# Shaping a minibinder against a Bacillales oxidoreductase

Our starting design was a 75-residue minibinder set against an NAD(P)/FAD-dependent oxidoreductase from Bacillales, or possibly one domain of that protein. The structures were all computed, and every effect on binding came from a calculation rather than an experiment.

The target's sequence: MKEDQQVFDMTIIGAGPAGMFTAFYAGMRNSSVKIIESLPQLGGQLAALYPEKYIYDVAGFPKIKALDLVNNLKEQLKLFSQTIWLGQSVQNVEKLEDGTFKLTTDQEIHYS

The starting binder's sequence: GDEAVLVAVLMDPEGRLPVIYPDEDEDEVAEFEAFLDDPRPIPLTPERVRRALARLRRLEEESPFGGAIVIIRRR

Folding the sequences together gives this model.
């Protein structure tokens, strides 16, 4: 109902760096992407709590601040379009008989 | 579009990689290792969905990368 019956090639639950990179990769493959994230912003919980903390296990960077990693990933996402729902916590995922998934958040139902 | 797959992975350019994070539940690790040894379709049960969501929450708290559950619609 709220999705207006749009079908996405990929639905991603979680928008920390892992989810953001997954969405970027999908864009490189010309896949349509929906992202659902419980926080009010992209980047994930640890970057929100510790933006100045260094991360040492990112290829190409001897070290990188969590906030800088998130900002770089946001720049990558700008190369493509995503439909992004922030502030929604996915609480259940159910596979329907027709093979689609029903995602229940704390605010609404998404179909995928 | 007649099939969707629930996946908790980080993807790479050559394909999809299963993700194993530190401090994972030993039962979840054992199930993943069993899948690698005998890669057959695994039923998607309510219990597996619940565990995937719990794993996502744990990754969000413990990993600077977080985690992701990915639903892919096949064409």
């Amino acid at each position: 109902m709220k999705e207006d019956q749009q079908v996405f090639d990929m639905t991603i639950i979680g928008a920390g760096p892992a989810g953001m990179f997954t969405a970027f990769y999908a864009g490189m493959r010309n896949s349509s992407v929906k992202i659902i994230e419980s926080l009010p912003q992209l980047g994930g919980q640890l970057a929100a709590l510790y933006p100045e903390k260094y991360i040492y296990d990112v290829a190409g960077f001897p070290k990188i601040k969590a906030l800088d990693l998130v900002n770089n990933l946001k720049e990558q996402l700008k190369l493509f379009s995503q439909t992004i729902w922030l502030g929604q916590s996915v609480q259940n995922v159910e596979k329907l008989e027709d093979g689609t998934f029903k995602l229940t958040t704390d605010q609404e139902i998404h179909y995928s | 579009g007649d099939e969707a797959v629930l996946v908790a992975v980080l993807m790479d350019p050559e394909g999809r990689l299963p993700v194993i994070y530190p401090d994972e539940d030993e039962d979840e690790v054992a199930e993943f290792e069993a899948f690698l040894d005998d890669p057959r379709p695994i039923p998607l049960t309510p219990e597996r969905v619940r565990r995937a969501l719990a794993r996502l929450r744990r990754l969000e708290e413990e990993s600077p990368f977080g985690g992701a559950i990915v639903i892919i619609r096949r064409r």

Residues belong to the binder unless marked as the target's. Strand 4 lay alongside a target strand, with Ile69, Ile71 and Arg73 making backbone hydrogen bonds to target Ile13, Thr11 and Asp9. Just ahead of that strand, Phe65 nestled among target Pro17, Asp57, Val58 and Leu69. Ala4, Leu44 and Ile71 shared target Phe101, while helix 2 set Val49 against target Val93, Leu56 against target Ile13, and Glu60 near target Glu37.

A script chose the edits, and each candidate was built on the running best and compared with it.

## Strand 4 and the flanking helices

The first candidate combined Val5Ile, Leu56Phe, Glu61Gln and Ile71His, and was predicted to weaken binding. His71 kept the strand pairing and gained a hydrogen bond to target Ser112, but lost target Leu103. Phe56 extended to target Gly14, while positions 5 and 61 made no lasting contact. A polar ring may have suited the greasy site at 71 poorly, though that edit was not tested alone.

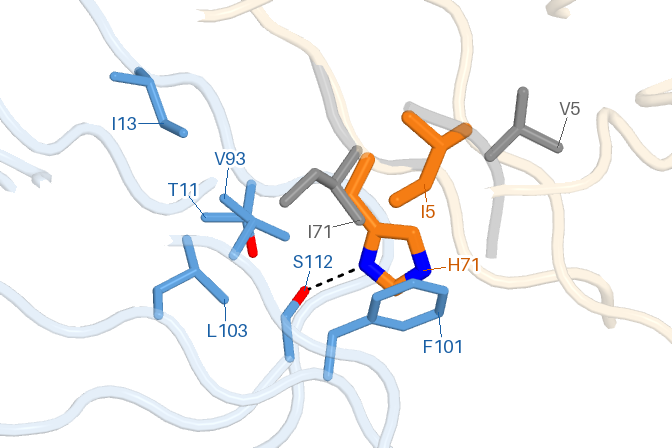
Ile71His and Val5Ile, with target Thr11, Phe101, Leu103 and Ser112; in the close-ups, old side chains are gray, new ones orange and target residues blue. Here and below, any dashes link polar atoms that lie close in one sampled model; a bond that most other predictions lack is treated as absent in the text.

Pro64Ile with Arg73Leu was also predicted to weaken binding. Ile64 added target Leu46 to its contacts, but neighboring Phe65 lost target Asp57 and Leu69. Leu73 kept its backbone bond without the arginine's packing against target Val7 and Asp9. Either a looser loop or the shorter, uncharged side chain could have been responsible.

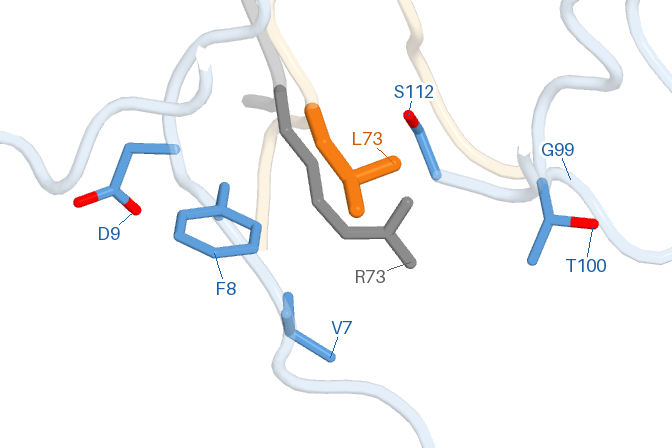
Arg73Leu, with target Val7, Phe8, Asp9 and Ser112.

Phe32Leu left predicted binding about the same. In this design, neither side chain at that helix 1 position stayed in contact with the target, so there was probably little to lose.

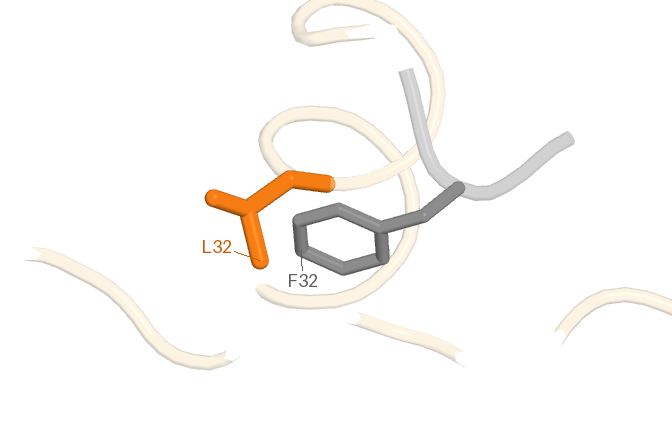
Phe32Leu, with the old binder overlaid on the new pose and no target residue near enough to draw.

Glu60Leu, on its own, was predicted to weaken binding sharply. Glu60 had sat close to another negative charge, target Glu37, so removing it might have looked helpful. Yet the complex could no longer be modelled reliably. Perhaps this polar spot accommodated a hydrocarbon side chain badly.

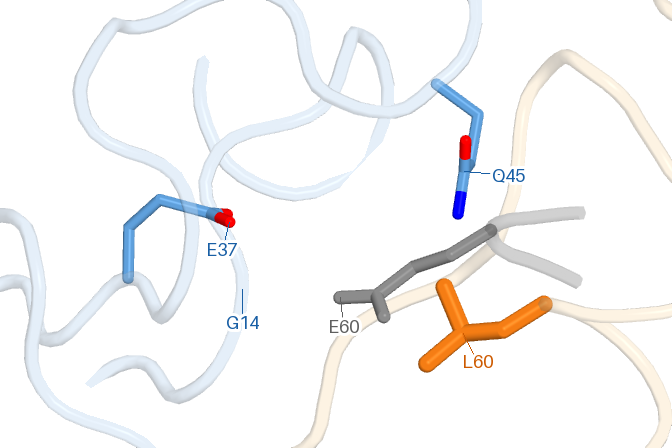
Glu60Leu, with target Gly14, Glu37 and Gln45.

## Helix 1 and the region around strand 2

Glu33Asp with Glu60Gln was predicted to strengthen binding, and became the running best. Glu33 had made no lasting contact, whereas the shorter Asp33 packed against target Tyr25, hydrogen-bonded to it and formed a salt bridge with target Arg29. Gln60 removed the like-charge pairing while staying polar. Leu17 also met target Phe21, and Phe32 met target Met10 and Thr22. Both edits made chemical sense, but their shares could not be separated.

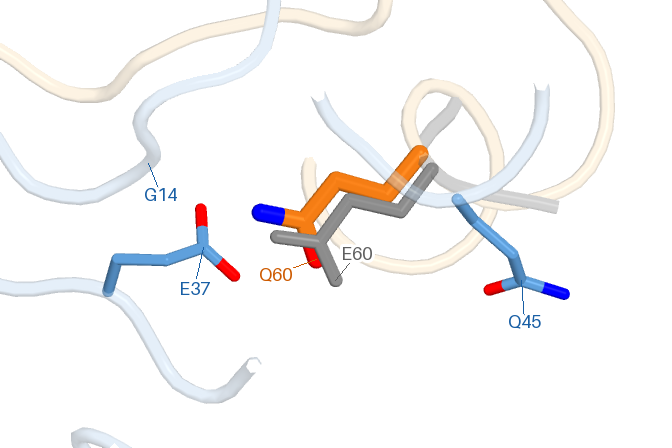
Glu60Gln, with target Gly14, Glu37 and Gln45.

Pro13Leu, Leu56Ala, Ile72Tyr and Arg75Leu together were predicted to weaken binding greatly. Pro13 had rested on target Asp57 and made a backbone bond to target Ala59. Leu56 had covered target Ile13, and Ile72 had touched target Met10; Arg75 was unengaged in the running best. Losing a rigid proline or trimming a packed leucine could have been costly, but there was no dependable model of the new complex to inspect.

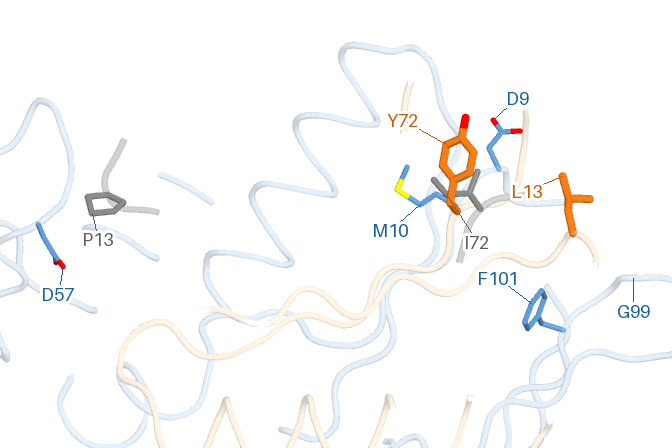
Pro13Leu and Ile72Tyr overlaid on the earlier design's pose, with target Asp9, Met10 and Asp57.

Next came Asp33Glu with Arg73Thr, predicted to weaken binding. Glutamate carried the same charge as aspartate, yet lost both target Tyr25 and Arg29, suggesting that length mattered here. Thr73 kept the strand pairing but gave up the arginine's reach to target Val7, Thr100 and Ser112.

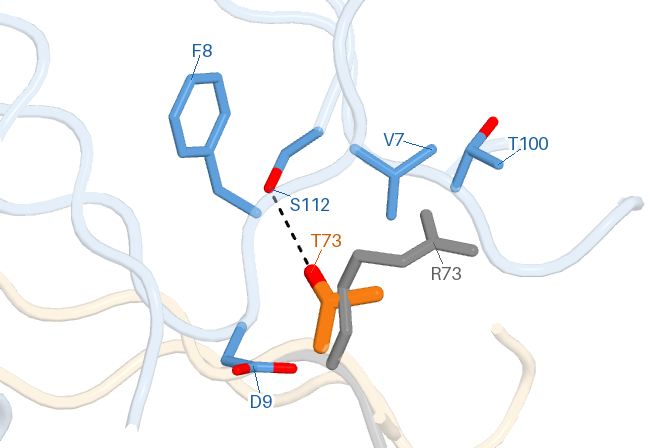
Arg73Thr, with target Val7, Asp9, Thr100 and Ser112.

The single edit Glu14Leu was predicted to strengthen binding and was carried forward. Both side chains only grazed target Ala59 from their loop. Elsewhere, Leu6 gained target Val93, while Leu36 lost target Tyr25 and Pro64 lost target Leu46. These contacts offered no clear explanation.

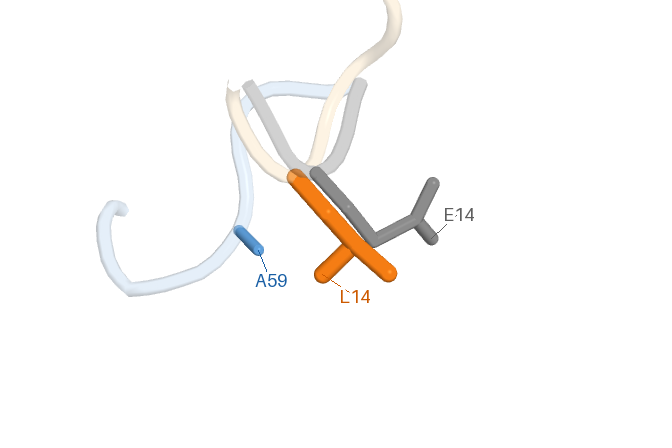
Glu14Leu, with target Ala59.

For Asp2Glu, Leu17Met, Leu53Arg and Glu61Asp, the prediction was much weaker binding. Leu17, on strand 2, had lain against target Phe21 and Tyr25, while the other three positions had touched the target lightly or not at all. The candidate yielded no trustworthy binding arrangement, so the cause remained open.

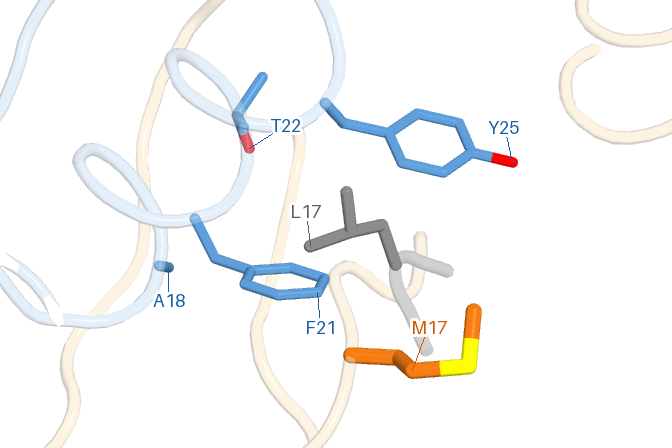
Leu17Met, with target Ala18, Phe21, Thr22 and Tyr25.

Met11Leu paired with Phe32Leu was predicted to weaken binding. On strand 1, Leu11 kept the methionine's partners, target Pro17, Ala18 and Phe21. Phe32, however, now packed against target Met10, Thr22 and Tyr25, and leucine only brushed the latter two. An edit that had been neutral earlier may have become costly once its position joined the interface, although Met11Leu could also have contributed.

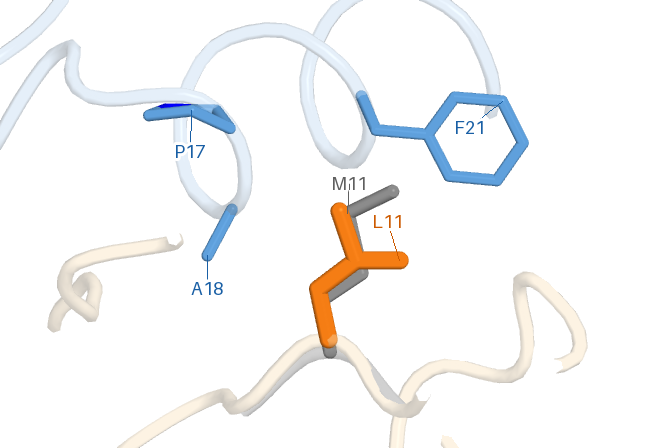
Met11Leu, with target Pro17, Ala18 and Phe21.

Pro18Leu, Phe32Met, Ile42Val and Ile72Arg were together predicted to strengthen binding, and all four entered the running best. Met32 retained only target Tyr25, positions 18 and 42 stayed off the target, and Arg72 skimmed target Asp9 and Phe101. The gains lay elsewhere: Leu17 reached target Thr22, Leu36 regained target Tyr25, and Asp2 made a backbone hydrogen bond with target Lys95. Other contacts disappeared, so a small reseating of the binder was plausible, with no single edit to credit.

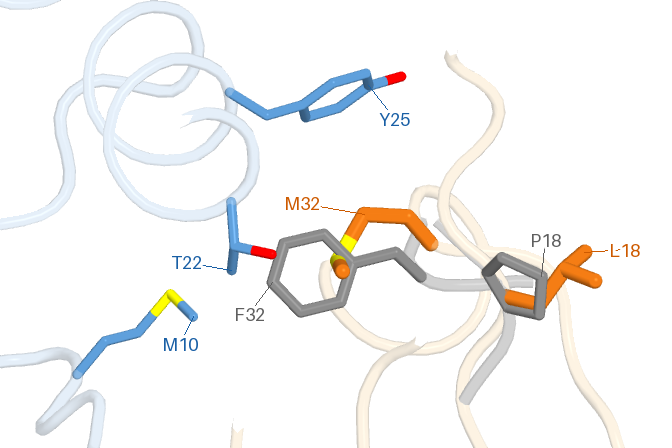
Phe32Met and Pro18Leu, with target Met10, Thr22 and Tyr25.

## Helix 2 and the nonpolar patches

Leu53Ser with Ile69Phe was predicted to weaken binding severely. Leu53 had packed against target Val90 and Gln91, and the small, polar serine touched neither. Phe69 kept both its packing and its backbone bond with target Ile13, while Leu44 slipped off target Val93 and Glu94. Lost cover from helix 2 seemed a likely cause, though the bulkier ring may have contributed.

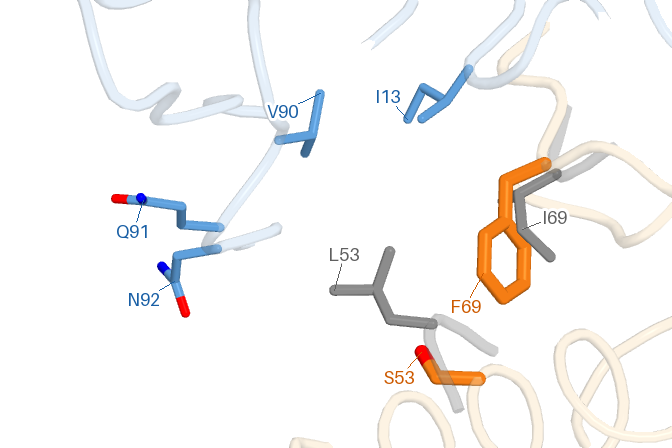
Ile69Phe and Leu53Ser, with target Ile13, Val90, Gln91 and Asn92.

Leu17Phe alone was predicted to weaken binding. The ring met the same target residues as leucine, Phe21, Thr22 and Tyr25, and Leu44 lost target Val93. The extra bulk bought no new partner and may have nudged the binder out of place.

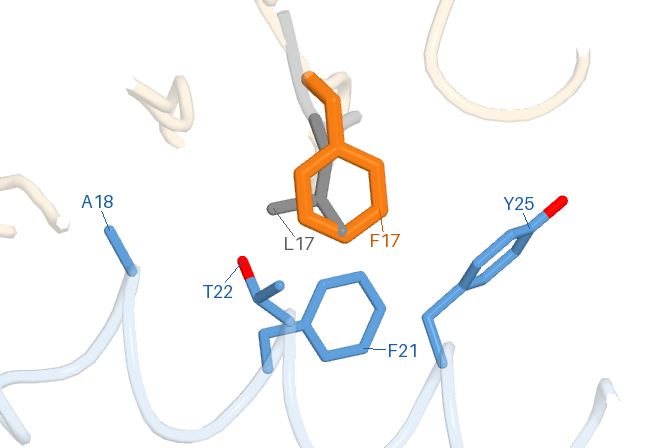
Leu17Phe, with target Ala18, Phe21, Thr22 and Tyr25.

Weaker binding was likewise predicted for Val49Tyr with Gly67Arg. Val49 had fitted against target Asn92 and Val93; tyrosine lay against target Lys95 and Phe101 instead, and Leu44 lost target Val93 and Glu94. The large ring may have crowded this corner. Arg67 merely brushed target Ala18, so the loop gave up a flexible glycine for little visible return.

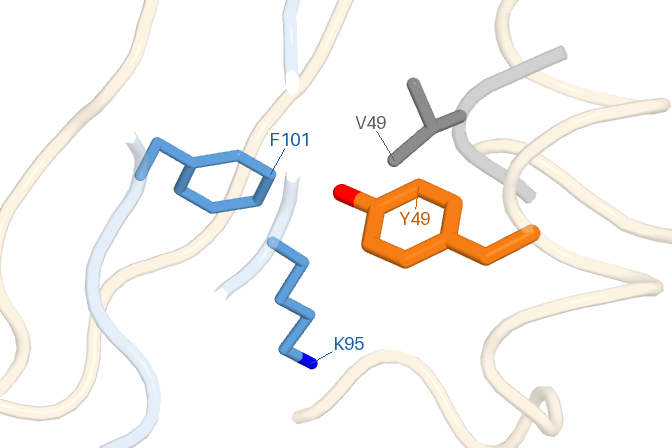
Val49Tyr, with the old binder overlaid on the new pose, and target Lys95 and Phe101.

Met11Ala, Phe65Lys, Ile71Leu and Arg75Leu were predicted to weaken binding by a wide margin. Ala11 fell short of target Pro17, Ala18 and Phe21. Lys65 formed a salt bridge with target Asp57 but abandoned target Pro17, Val58 and Leu69. Leu71 kept its contacts and added target Thr11 and Leu103, while Leu75 lost the arginine's salt bridge to target Asp9. The new charge pair apparently could not make up for these losses.

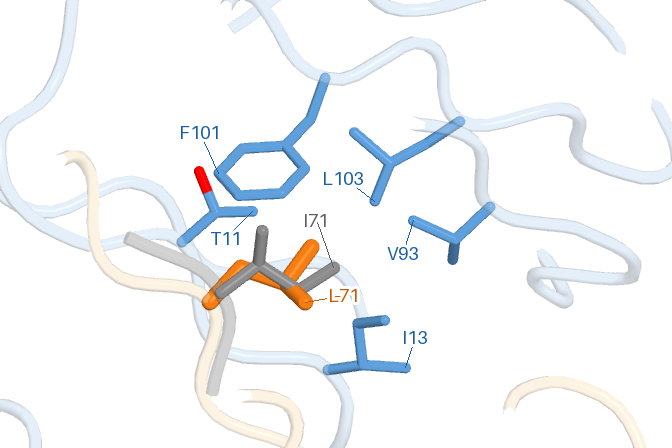
Ile71Leu, with target Thr11, Val93, Phe101 and Leu103.

Leu36Glu with Val49Asp was predicted to weaken binding heavily. On helix 1, Glu36 still touched target Arg29, but formed no salt bridge and lost target Tyr25. Asp49 left target Asn92 and Val93, only grazing target Lys95. Both acids replaced nonpolar packing, and nearby positive charges seemed not to compensate.

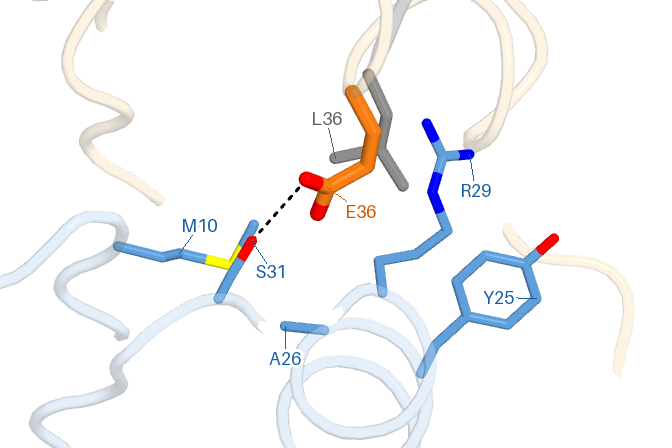
Leu36Glu, with target Met10, Tyr25 and Arg29.

Ala4Thr, Leu17Thr, Asp37Ser and Gln60Arg made up a candidate predicted to weaken binding. Thr4 and Arg60 gained hydrogen bonds to target Lys95 and Ser38, respectively. But Thr17 lost target Phe21 and Thr22, Ser37 reduced a salt bridge with target Arg29 to a hydrogen bond, and Asp33 let go of target Tyr25. The looser hold on that target helix probably outweighed the new bonds.

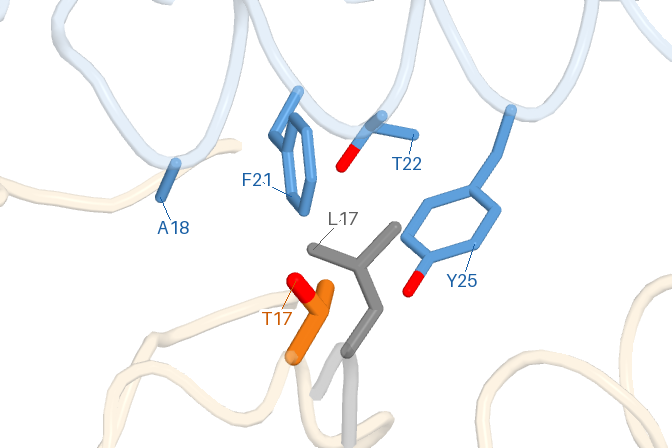
Leu17Thr, with target Phe21, Thr22 and Tyr25.

## Strand 4 and the loop leading into it

Ile71Val made no appreciable difference to predicted binding and was not kept. Valine preserved the backbone bond to target Thr11 and the packing against target Val93 and Phe101. Isoleucine's extra carbon appeared dispensable.

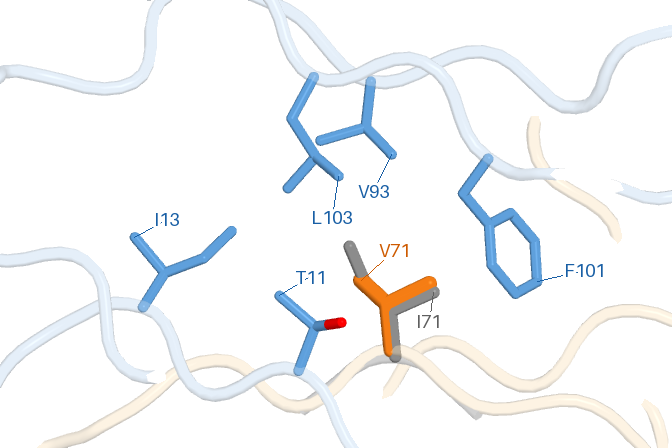
Ile71Val, with target Thr11, Val93 and Phe101.

With Gln60Glu and Phe65Leu, predicted binding was essentially unchanged, and the running best stood. Glu60 again sat near target Glu37. Leu65 kept target Pro17 and the backbone bond to target Ala18, but lost target Val58 and Leu69. The contacts did not explain this tolerance, which cautioned against crediting the earlier gain to charge relief at position 60.

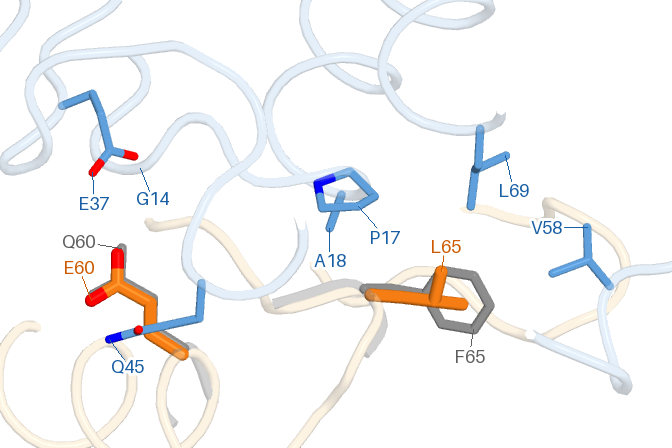
Phe65Leu and Gln60Glu, with target Pro17, Ala18, Glu37, Val58 and Leu69.

## The whole interface

The best design overall carried Glu14Leu, Pro18Leu, Phe32Met, Glu33Asp, Ile42Val, Glu60Gln and Ile72Arg. It was predicted to bind far more strongly than the starting design, and its interface was modelled with confidence.

Its sequence: GDEAVLVAVLMDPLGRLLVIYPDEDEDEVAEMDAFLDDPRPVPLTPERVRRALARLRRLQEESPFGGAIVIRRRR

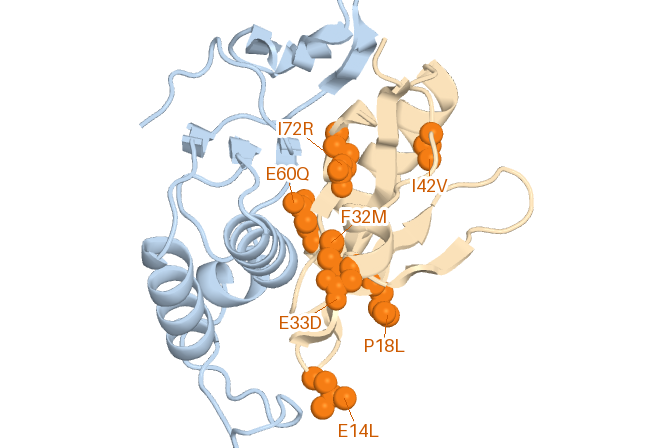
The final complex, with the target in pale blue, the binder in pale orange and the side chains that differ from the start as orange spheres.

So what did this target want? The predictions favored a paired strand backed by nonpolar packing: Ile69 against target Ile13, isoleucine or valine at 71 against target Val93 and Phe101, and arginines at 73 and 75 near the start of the target strand. Alongside it, they favored aliphatic side chains at Leu44, Val49, Leu53 and Leu56.

On the target helix running from Pro17 to Arg29, they favored Met11, Leu17, Met32 and Leu36 for packing, the short acids Asp33 and Asp37 for target Arg29, and phenylalanine or leucine at 65. Position 60 fared best when polar, and leucine was preferred to glutamate at 14.

The predictions argued against leucine at 60 and phenylalanine at 17, each tested alone. Less certainly, because those edits came in groups, they argued against lengthening Asp33, shortening Arg73, enlarging Val49, or replacing packed nonpolar residues with small or charged ones, even when a new hydrogen bond or salt bridge appeared.